The target is an excisionase-family DNA binding domain protein from Caldicellulosiruptor acetigenus.

Target sequence: MEIINLQKQREKIKRATYNIEEIAKLLGVSYKLASKLVHSKGFPKIQIGRRILVPKDLFWDWLKTNPEIKI

Starting nanobody, numbered sequentially like the target: QVQLVESGGGLVQAGGSLRLSCAASGRTDSINAMGWFRQAPGKERDIVAAIIRYIDITYYADSVKGRFTISRDNAKNTVYLQMNSLKPEDTAVYYCNAIHSDKPIGLVELSWGQGTQVTVSS

Predicted complex (target, then binder):
Amino acid sequence: MEIINLQKQREKIKRATYNIEEIAKLLGVSYKLASKLVHSKGFPKIQIGRRILVPKDLFWDWLKTNPEIKI
Amino acid sequence: QVQLVESGGGLVQAGGSLRLSCAASGRTDSINAMGWFRQAPGKERDIVAAIIRYIDITYYADSVKGRFTISRDNAKNTVYLQMNSLKPEDTAVYYCNAIHSDKPIGLVELSWGQGTQVTVSS
């Protein structure tokens, strides 16, 4: 039961968040530049240990209010 | 420069279907993702669906999952939104958008179409 619940929680987080590589592909920039953007102050992120995850809904809300981005 | 032209909007009864199209022109090789936002009267423009150009990674807002399908035709530089099981709350102006970049300088920009009206009557 506990192992199944943990896997369901991890799957929900995976479906609800982008990782840095996915952000790079969405924005059409290198991983290095995407990482720089995601780590910047004001960018919507959740840090879980060493992992940085970007809630999908917050990314799209952020993007529509930032129509020109210089990284 | 990237230009986006939407088509396919209209008036439809609840439960019906519509297919929106968005044709991109200009510097289309700079486009990395395309998608659809919608804006109902008195509301902000909100994400509906998006697709990454070169791989089959899609996004759908929770309110449209299972009813809407985004797809692309790379040869025509066109994305489509198939909207099934339409509800009155889907009534909005639907805007195509594109995310495009100048990779050497790290500049990322959004482009928007003019919008197409979708009206779902009960």

All structures and binding effects here are computed, and none is measured experimentally.

What do p.Ser101Val, p.Leu107Ile and p.Glu109Thr do in the nanobody's CDR3? Ser101 hydrogen-bonds to the target backbone at Leu27 and Gly28, while Leu107 and Glu109 lie against target Glu68.

Prediction: The variant is predicted to diminish binding, so the starting design remains the incumbent. Ile107 shifts to target Lys70 and Thr109 stays on Glu68. Val101 has no hydroxyl and loses the hydrogen bonds, a plausible cost.

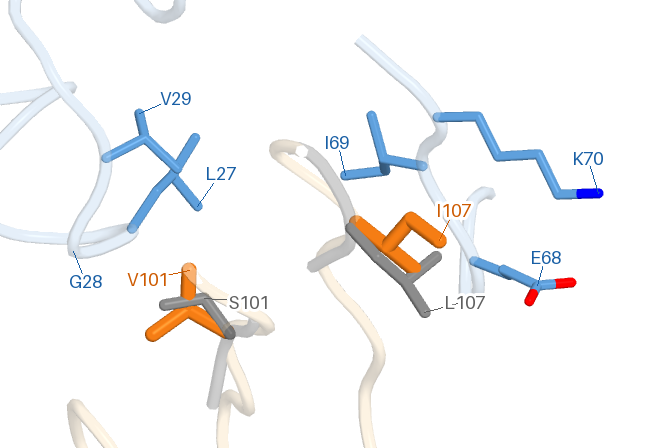
Changes p.Ser101Val and p.Leu107Ile near target Leu27, Gly28, Glu68 and Lys70, with old side chains gray, new ones orange and target residues blue. The close-ups each come from a single predicted structure, whose polar contacts are dashed; the discussion ignores those that don't recur across predictions.

How does p.Tyr59Ile fare with p.Leu107Phe? Tyr59 in CDR2 rests on target Lys56 and Trp60, and Leu107 on Glu68.

Prediction: Modelled binding diminishes, and neither change is kept. Phe107 still meets Glu68, but Ile59 touches target Leu26 instead, and binder Ala50 also leaves Trp60. The aromatic ring may be needed to cover that tryptophan.

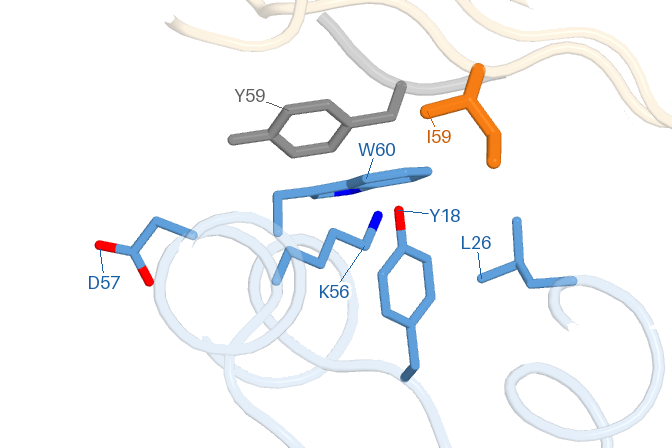
Change p.Tyr59Ile near target Leu26, Lys56 and Trp60.

What follows from p.Asn32Tyr and p.Ile52Leu? Asn32 in CDR1 sits against target Leu27 and Gly28, and Ile52 in CDR2 against Lys25 and Leu26.

Prediction: The pair is predicted to diminish binding sharply and is dropped. No reliable bound arrangement emerges, so crowding by the tyrosine ring is only a guess.

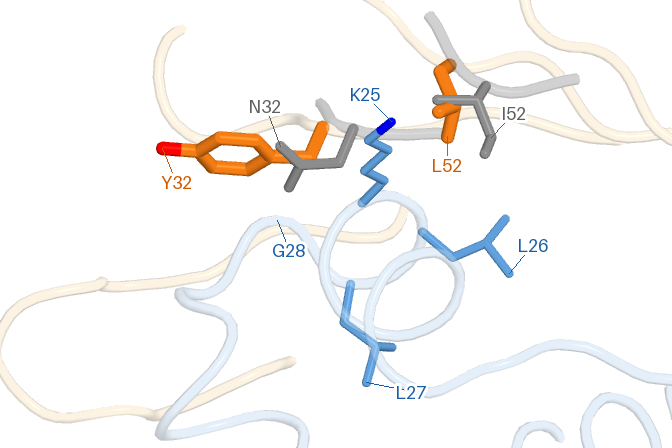
Changes p.Asn32Tyr and p.Ile52Leu beside target Lys25 through Gly28.

What about p.Val108Ile with p.Glu109Lys in CDR3? Val108 contacts target Leu27 and Ile69, pairing backbones with the latter, while Glu109 lies near the similarly charged Glu68.

Prediction: Computed binding is essentially unchanged, and the incumbent stays. Ile108 additionally reaches target Val29 and Ile71, and Lys109 touches Glu68 without a salt bridge. Binder Ile99 loses Leu27, perhaps offsetting any gain.

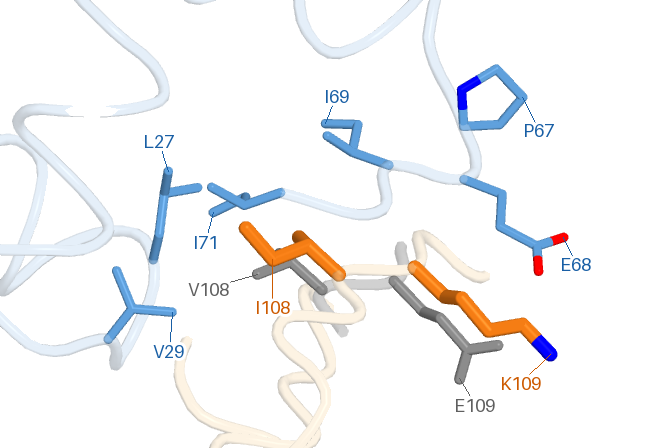
Changes p.Val108Ile and p.Glu109Lys near target Leu27, Val29, Glu68, Ile69 and Ile71.

What happens with p.Tyr54Glu and p.Glu109Leu? Tyr54 in CDR2 has no lasting target contact, and Glu109 faces target Glu68.

Prediction: This variant is predicted to boost binding and becomes the incumbent. Leu109 keeps the contact without the like charge, and binder Asn32 gains a hydrogen bond to the target's Leu27 backbone. Reduced repulsion probably helps, although Glu54, without a steady partner here, could also contribute.

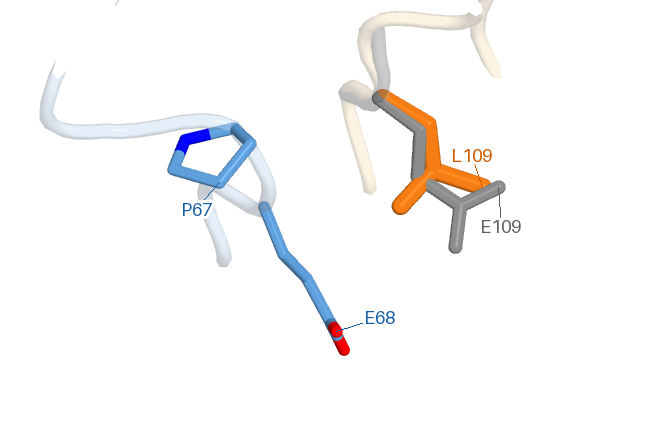
Change p.Glu109Leu beside target Pro67 and Glu68.

How do p.Ile57Ser, p.Lys103Leu and p.Leu109Arg act together? Ile57 in CDR2 grazes target Glu22, while in CDR3 Lys103 rests on Gly28 and Leu109 on Glu68.

Prediction: A boost in binding is expected, and all three changes carry forward. Arg109 forms a salt bridge with Glu68, the likeliest benefit, though it is not tested alone. Ser57 has no steady contact, Leu103 brushes target Gly28, Val29 and Ile71, and binder Ser101 loses its bond to Gly28.

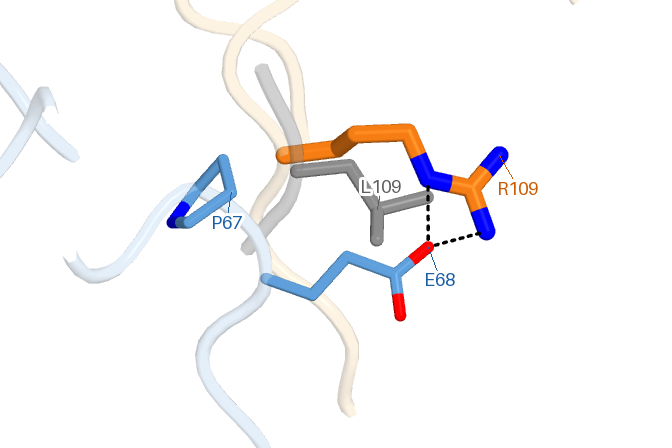
Change p.Leu109Arg beside target Pro67 and Glu68.

What is the effect of p.Leu107Val with p.Leu110Met in CDR3? Leu107 now only skims target Glu68 through Ile71. Leu110 contacts target Leu63 and Pro67, with a backbone hydrogen bond to Pro67.

Prediction: The pair diminishes predicted binding and is set aside. Val107 meets Glu68 and Met110 keeps leucine's partners, while binder Ala33 gains target Leu26 and Ile52 loses Lys25. The contacts offer no clear explanation.

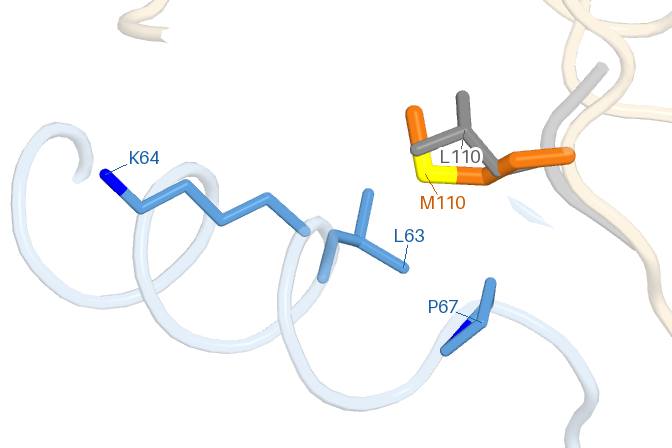
Change p.Leu110Met near target Leu63, Lys64 and Pro67.

Where do the CDR3 changes p.Ser101Thr, p.Ile105Glu and p.Leu110Met lead? Ser101 lightly touches target Leu27 and Gly28, Ile105 has no regular partner, and Leu110 sits on Leu63 and Pro67.

Prediction: Binding is predicted to diminish, leaving the incumbent in place. Thr101 bonds to the Leu27 backbone and Glu105 stays unpartnered. Binder Val108 gains target Ile71, but Ile52 loses Lys25 and Ile99 loses Leu26. Met110 keeps its contacts yet recurs in a setback, so flexible methionine may fit less well than leucine.

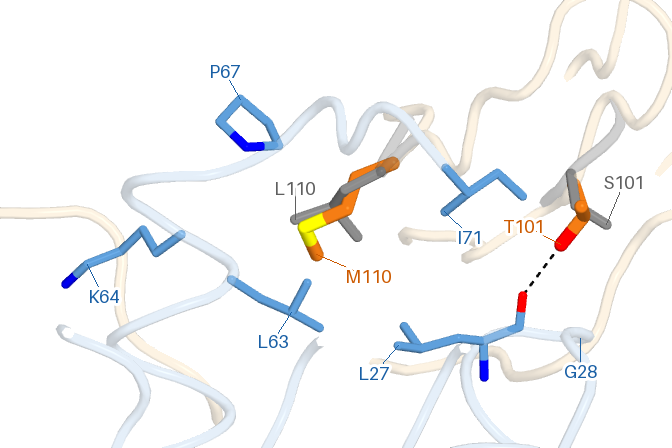
Changes p.Leu110Met and p.Ser101Thr near target Leu63, Pro67, Leu27 and Gly28.

What comes of p.Leu103His and p.Leu107Val? Leu103 brushes target Gly28, Val29 and Ile71, and Leu107 skims Glu68 through Ile71.

Prediction: Here computed binding diminishes, so the incumbent holds. Val107 rests on Glu68, His103 finds no steady partner, and binder Ile52 loses target Lys25. Polar histidine may suit this nonpolar edge less well.

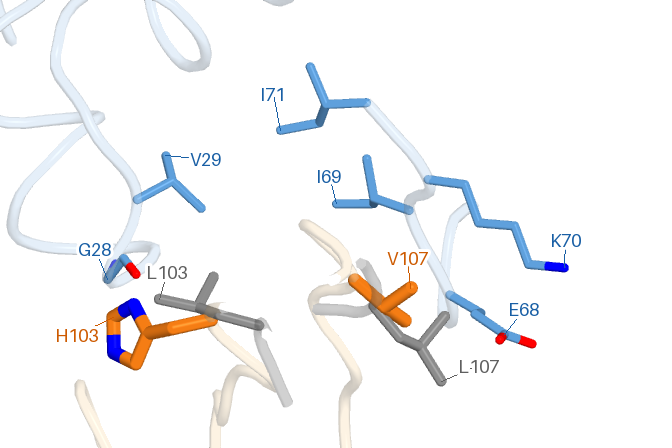
Changes p.Leu107Val and p.Leu103His near target Gly28, Val29, Glu68 and Ile71.

How does p.Ser101Thr behave with p.Pro104Ala? Ser101 grazes target Leu27 and Gly28, while Pro104, also in CDR3, makes no persistent contact.

Prediction: Together they are predicted to boost binding, giving a new incumbent. Thr101 hydrogen-bonds to the Leu27 backbone, and binder Val108 gains target Ile71. Both contacts also appear in the earlier, unfavorable Thr101 variant, so the accompanying changes seem to matter. Ala104 has no steady contact but may relax the loop.

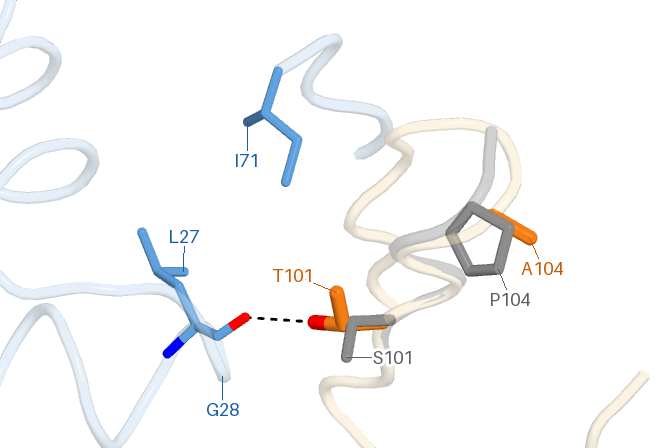
Changes p.Ser101Thr and p.Pro104Ala near target Leu27, Gly28 and Ile71.

What do p.Asp102Asn and p.Leu107Val bring to CDR3? Asp102 has no lasting target contact, and Leu107 now rests on target Glu68.

Prediction: Modelled binding holds about level, and the pair is not adopted. Asn102 stays unpartnered and Val107 keeps Glu68, though binder Arg109 no longer lies snugly against it. Valine seems tolerable here, casting suspicion on its earlier companions.

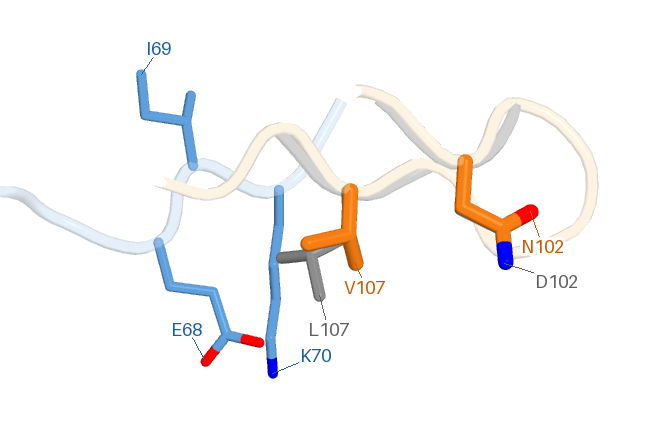
Changes p.Leu107Val and p.Asp102Asn near target Glu68, Ile69 and Lys70.

What results from p.Asn32His with p.Ile52Arg? Asn32 contacts target Leu26 and Gly28 and bonds to the Leu27 backbone, while Ile52 rests on Leu26.

Prediction: The variant is predicted to diminish binding greatly and is discarded. Its placement is too uncertain to assign contacts. Histidine may be too bulky, or charged arginine ill suited to a leucine surface.

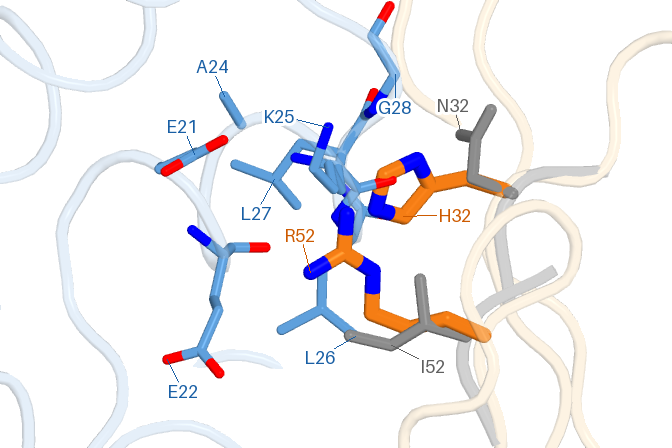
Changes p.Asn32His and p.Ile52Arg, overlaid on the incumbent's pose, near target Lys25 through Gly28.

How do p.Asn32Ile and p.Ile99Trp compare with the incumbent? Asn32 bonds to the target's Leu27 backbone, and Ile99 in CDR3 nestles among target Leu26, Leu27, Trp60 and Leu63.

Prediction: Expected binding diminishes steeply, and neither change survives. The model settles on no dependable complex. Isoleucine cannot supply asparagine's side-chain hydrogen bond, and tryptophan may overfill the hydrophobic site.

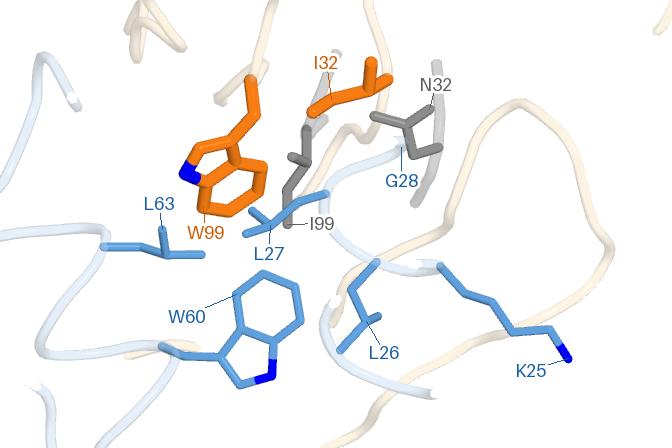
Changes p.Ile99Trp and p.Asn32Ile near target Leu26, Leu27, Trp60 and Leu63.

What of p.Ile99Val with p.Ile105Glu? Ile99 contacts target Leu26, Leu27, Trp60 and Leu63, while Ile105 now grazes Lys70.

Prediction: Little difference in binding is predicted, so the incumbent remains. Val99 loses only Leu63, and Glu105 has no steady partner. Binder Ala33 gains Leu26, while Val108 loses its packing on target Ile69 and Asp46 its salt bridge to Lys64. A slightly smaller aliphatic residue appears acceptable at 99.

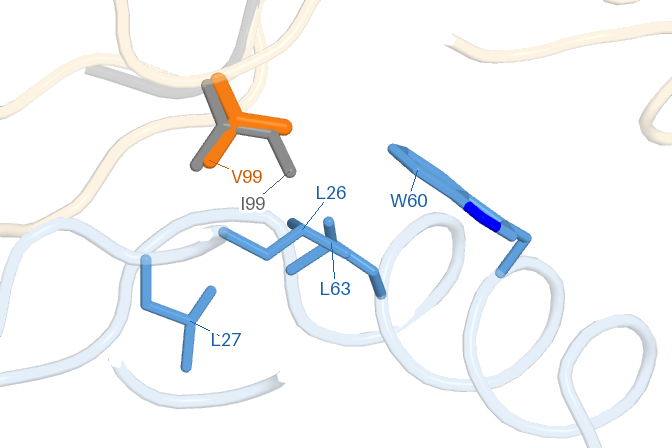
Change p.Ile99Val among target Leu26, Leu27, Trp60 and Leu63.

How do p.Asn32Phe, p.Leu103Ser and p.Val108Leu play out? Asn32 bonds to the target's Leu27 backbone, Leu103 brushes Gly28 and Ile71, and Val108 contacts Leu27, Ile69 and Ile71.

Prediction: Computed binding is heavily diminished, and the variant is rejected. Phe32 touches Leu27 and Gly28 without the hydrogen bond, Ser103 has no stable contact, and Leu108 loses Ile71. Binder Thr101 also loses its bond to Leu27, Ile99 its contact with Leu26, and Leu110 its packing on Pro67, suggesting that CDR3 is unsettled.

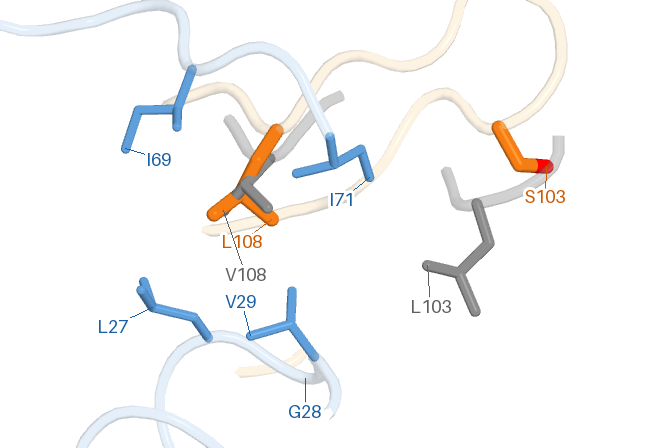
Changes p.Val108Leu and p.Leu103Ser near target Leu27, Gly28, Ile69 and Ile71.

What happens with p.Asn32Leu and p.Leu107Asp? Asn32 lies against target Leu26 and Gly28, bonding to the Leu27 backbone, and Leu107 rests on Glu68.

Prediction: These changes are predicted to diminish binding severely and are not kept. No trustworthy binding geometry is found. Leucine resembles asparagine in size but lacks its amide, and aspartate may repel Glu68.

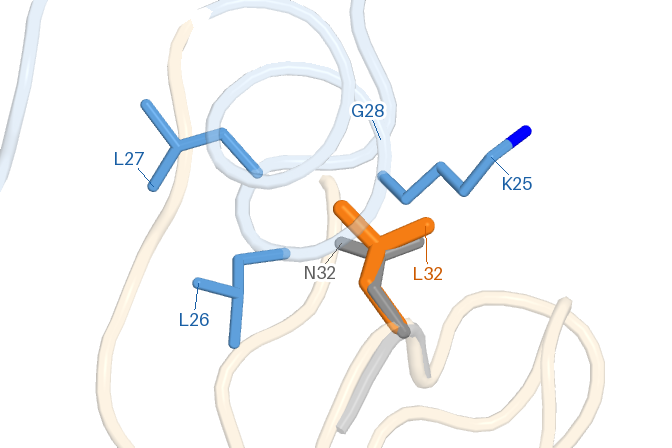
Change p.Asn32Leu, overlaid on the incumbent's pose, beside target Lys25 through Gly28.

The best design overall carries p.Tyr54Glu, p.Ile57Ser, p.Ser101Thr, p.Lys103Leu, p.Pro104Ala and p.Glu109Arg. It is predicted to bind far better than the start, with a confidently modelled interface in which Glu54 now touches target Lys25.

Final nanobody: QVQLVESGGGLVQAGGSLRLSCAASGRTDSINAMGWFRQAPGKERDIVAAIIREIDSTYYADSVKGRFTISRDNAKNTVYLQMNSLKPEDTAVYYCNAIHTDLAIGLVRLSWGQGTQVTVSS

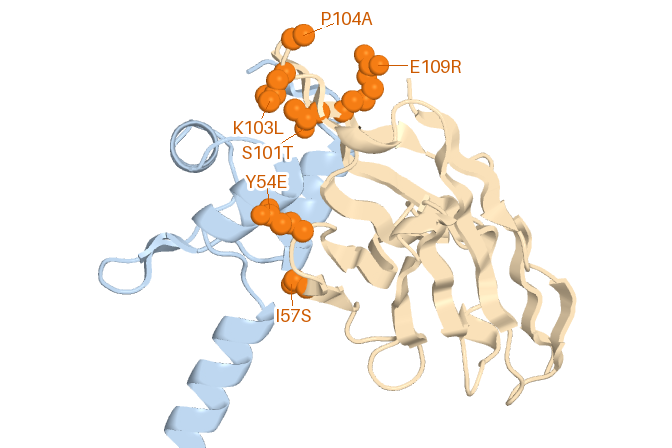
The final complex, with the target pale blue, the binder pale orange and side chains differing from the start as orange spheres.

The predictions favor a binder that covers the target's Leu26, Leu27, Trp60 and Leu63 with aliphatic side chains at 52, 99, 108 and 110. Binder Tyr59, Phe37, Ile47 and Ala50 surround Trp60. Backbone hydrogen bonds from binder positions 106, 108 and 110 hold target Ile71, Ile69 and Pro67, while framework Glu44 and Asp46 form salt bridges with target Lys64.

They also favor small hydrogen-bonding side chains facing the target's Leu27 backbone, namely Asn32 and Thr101, and arginine at 109 opposite Glu68. Every variant replacing Asn32 has much weaker predicted binding, although each also carries other changes. With the same caution, the predictions argue against acids beside Glu68, tryptophan at 99, methionine at 110, and removing the aromatic ring at 59.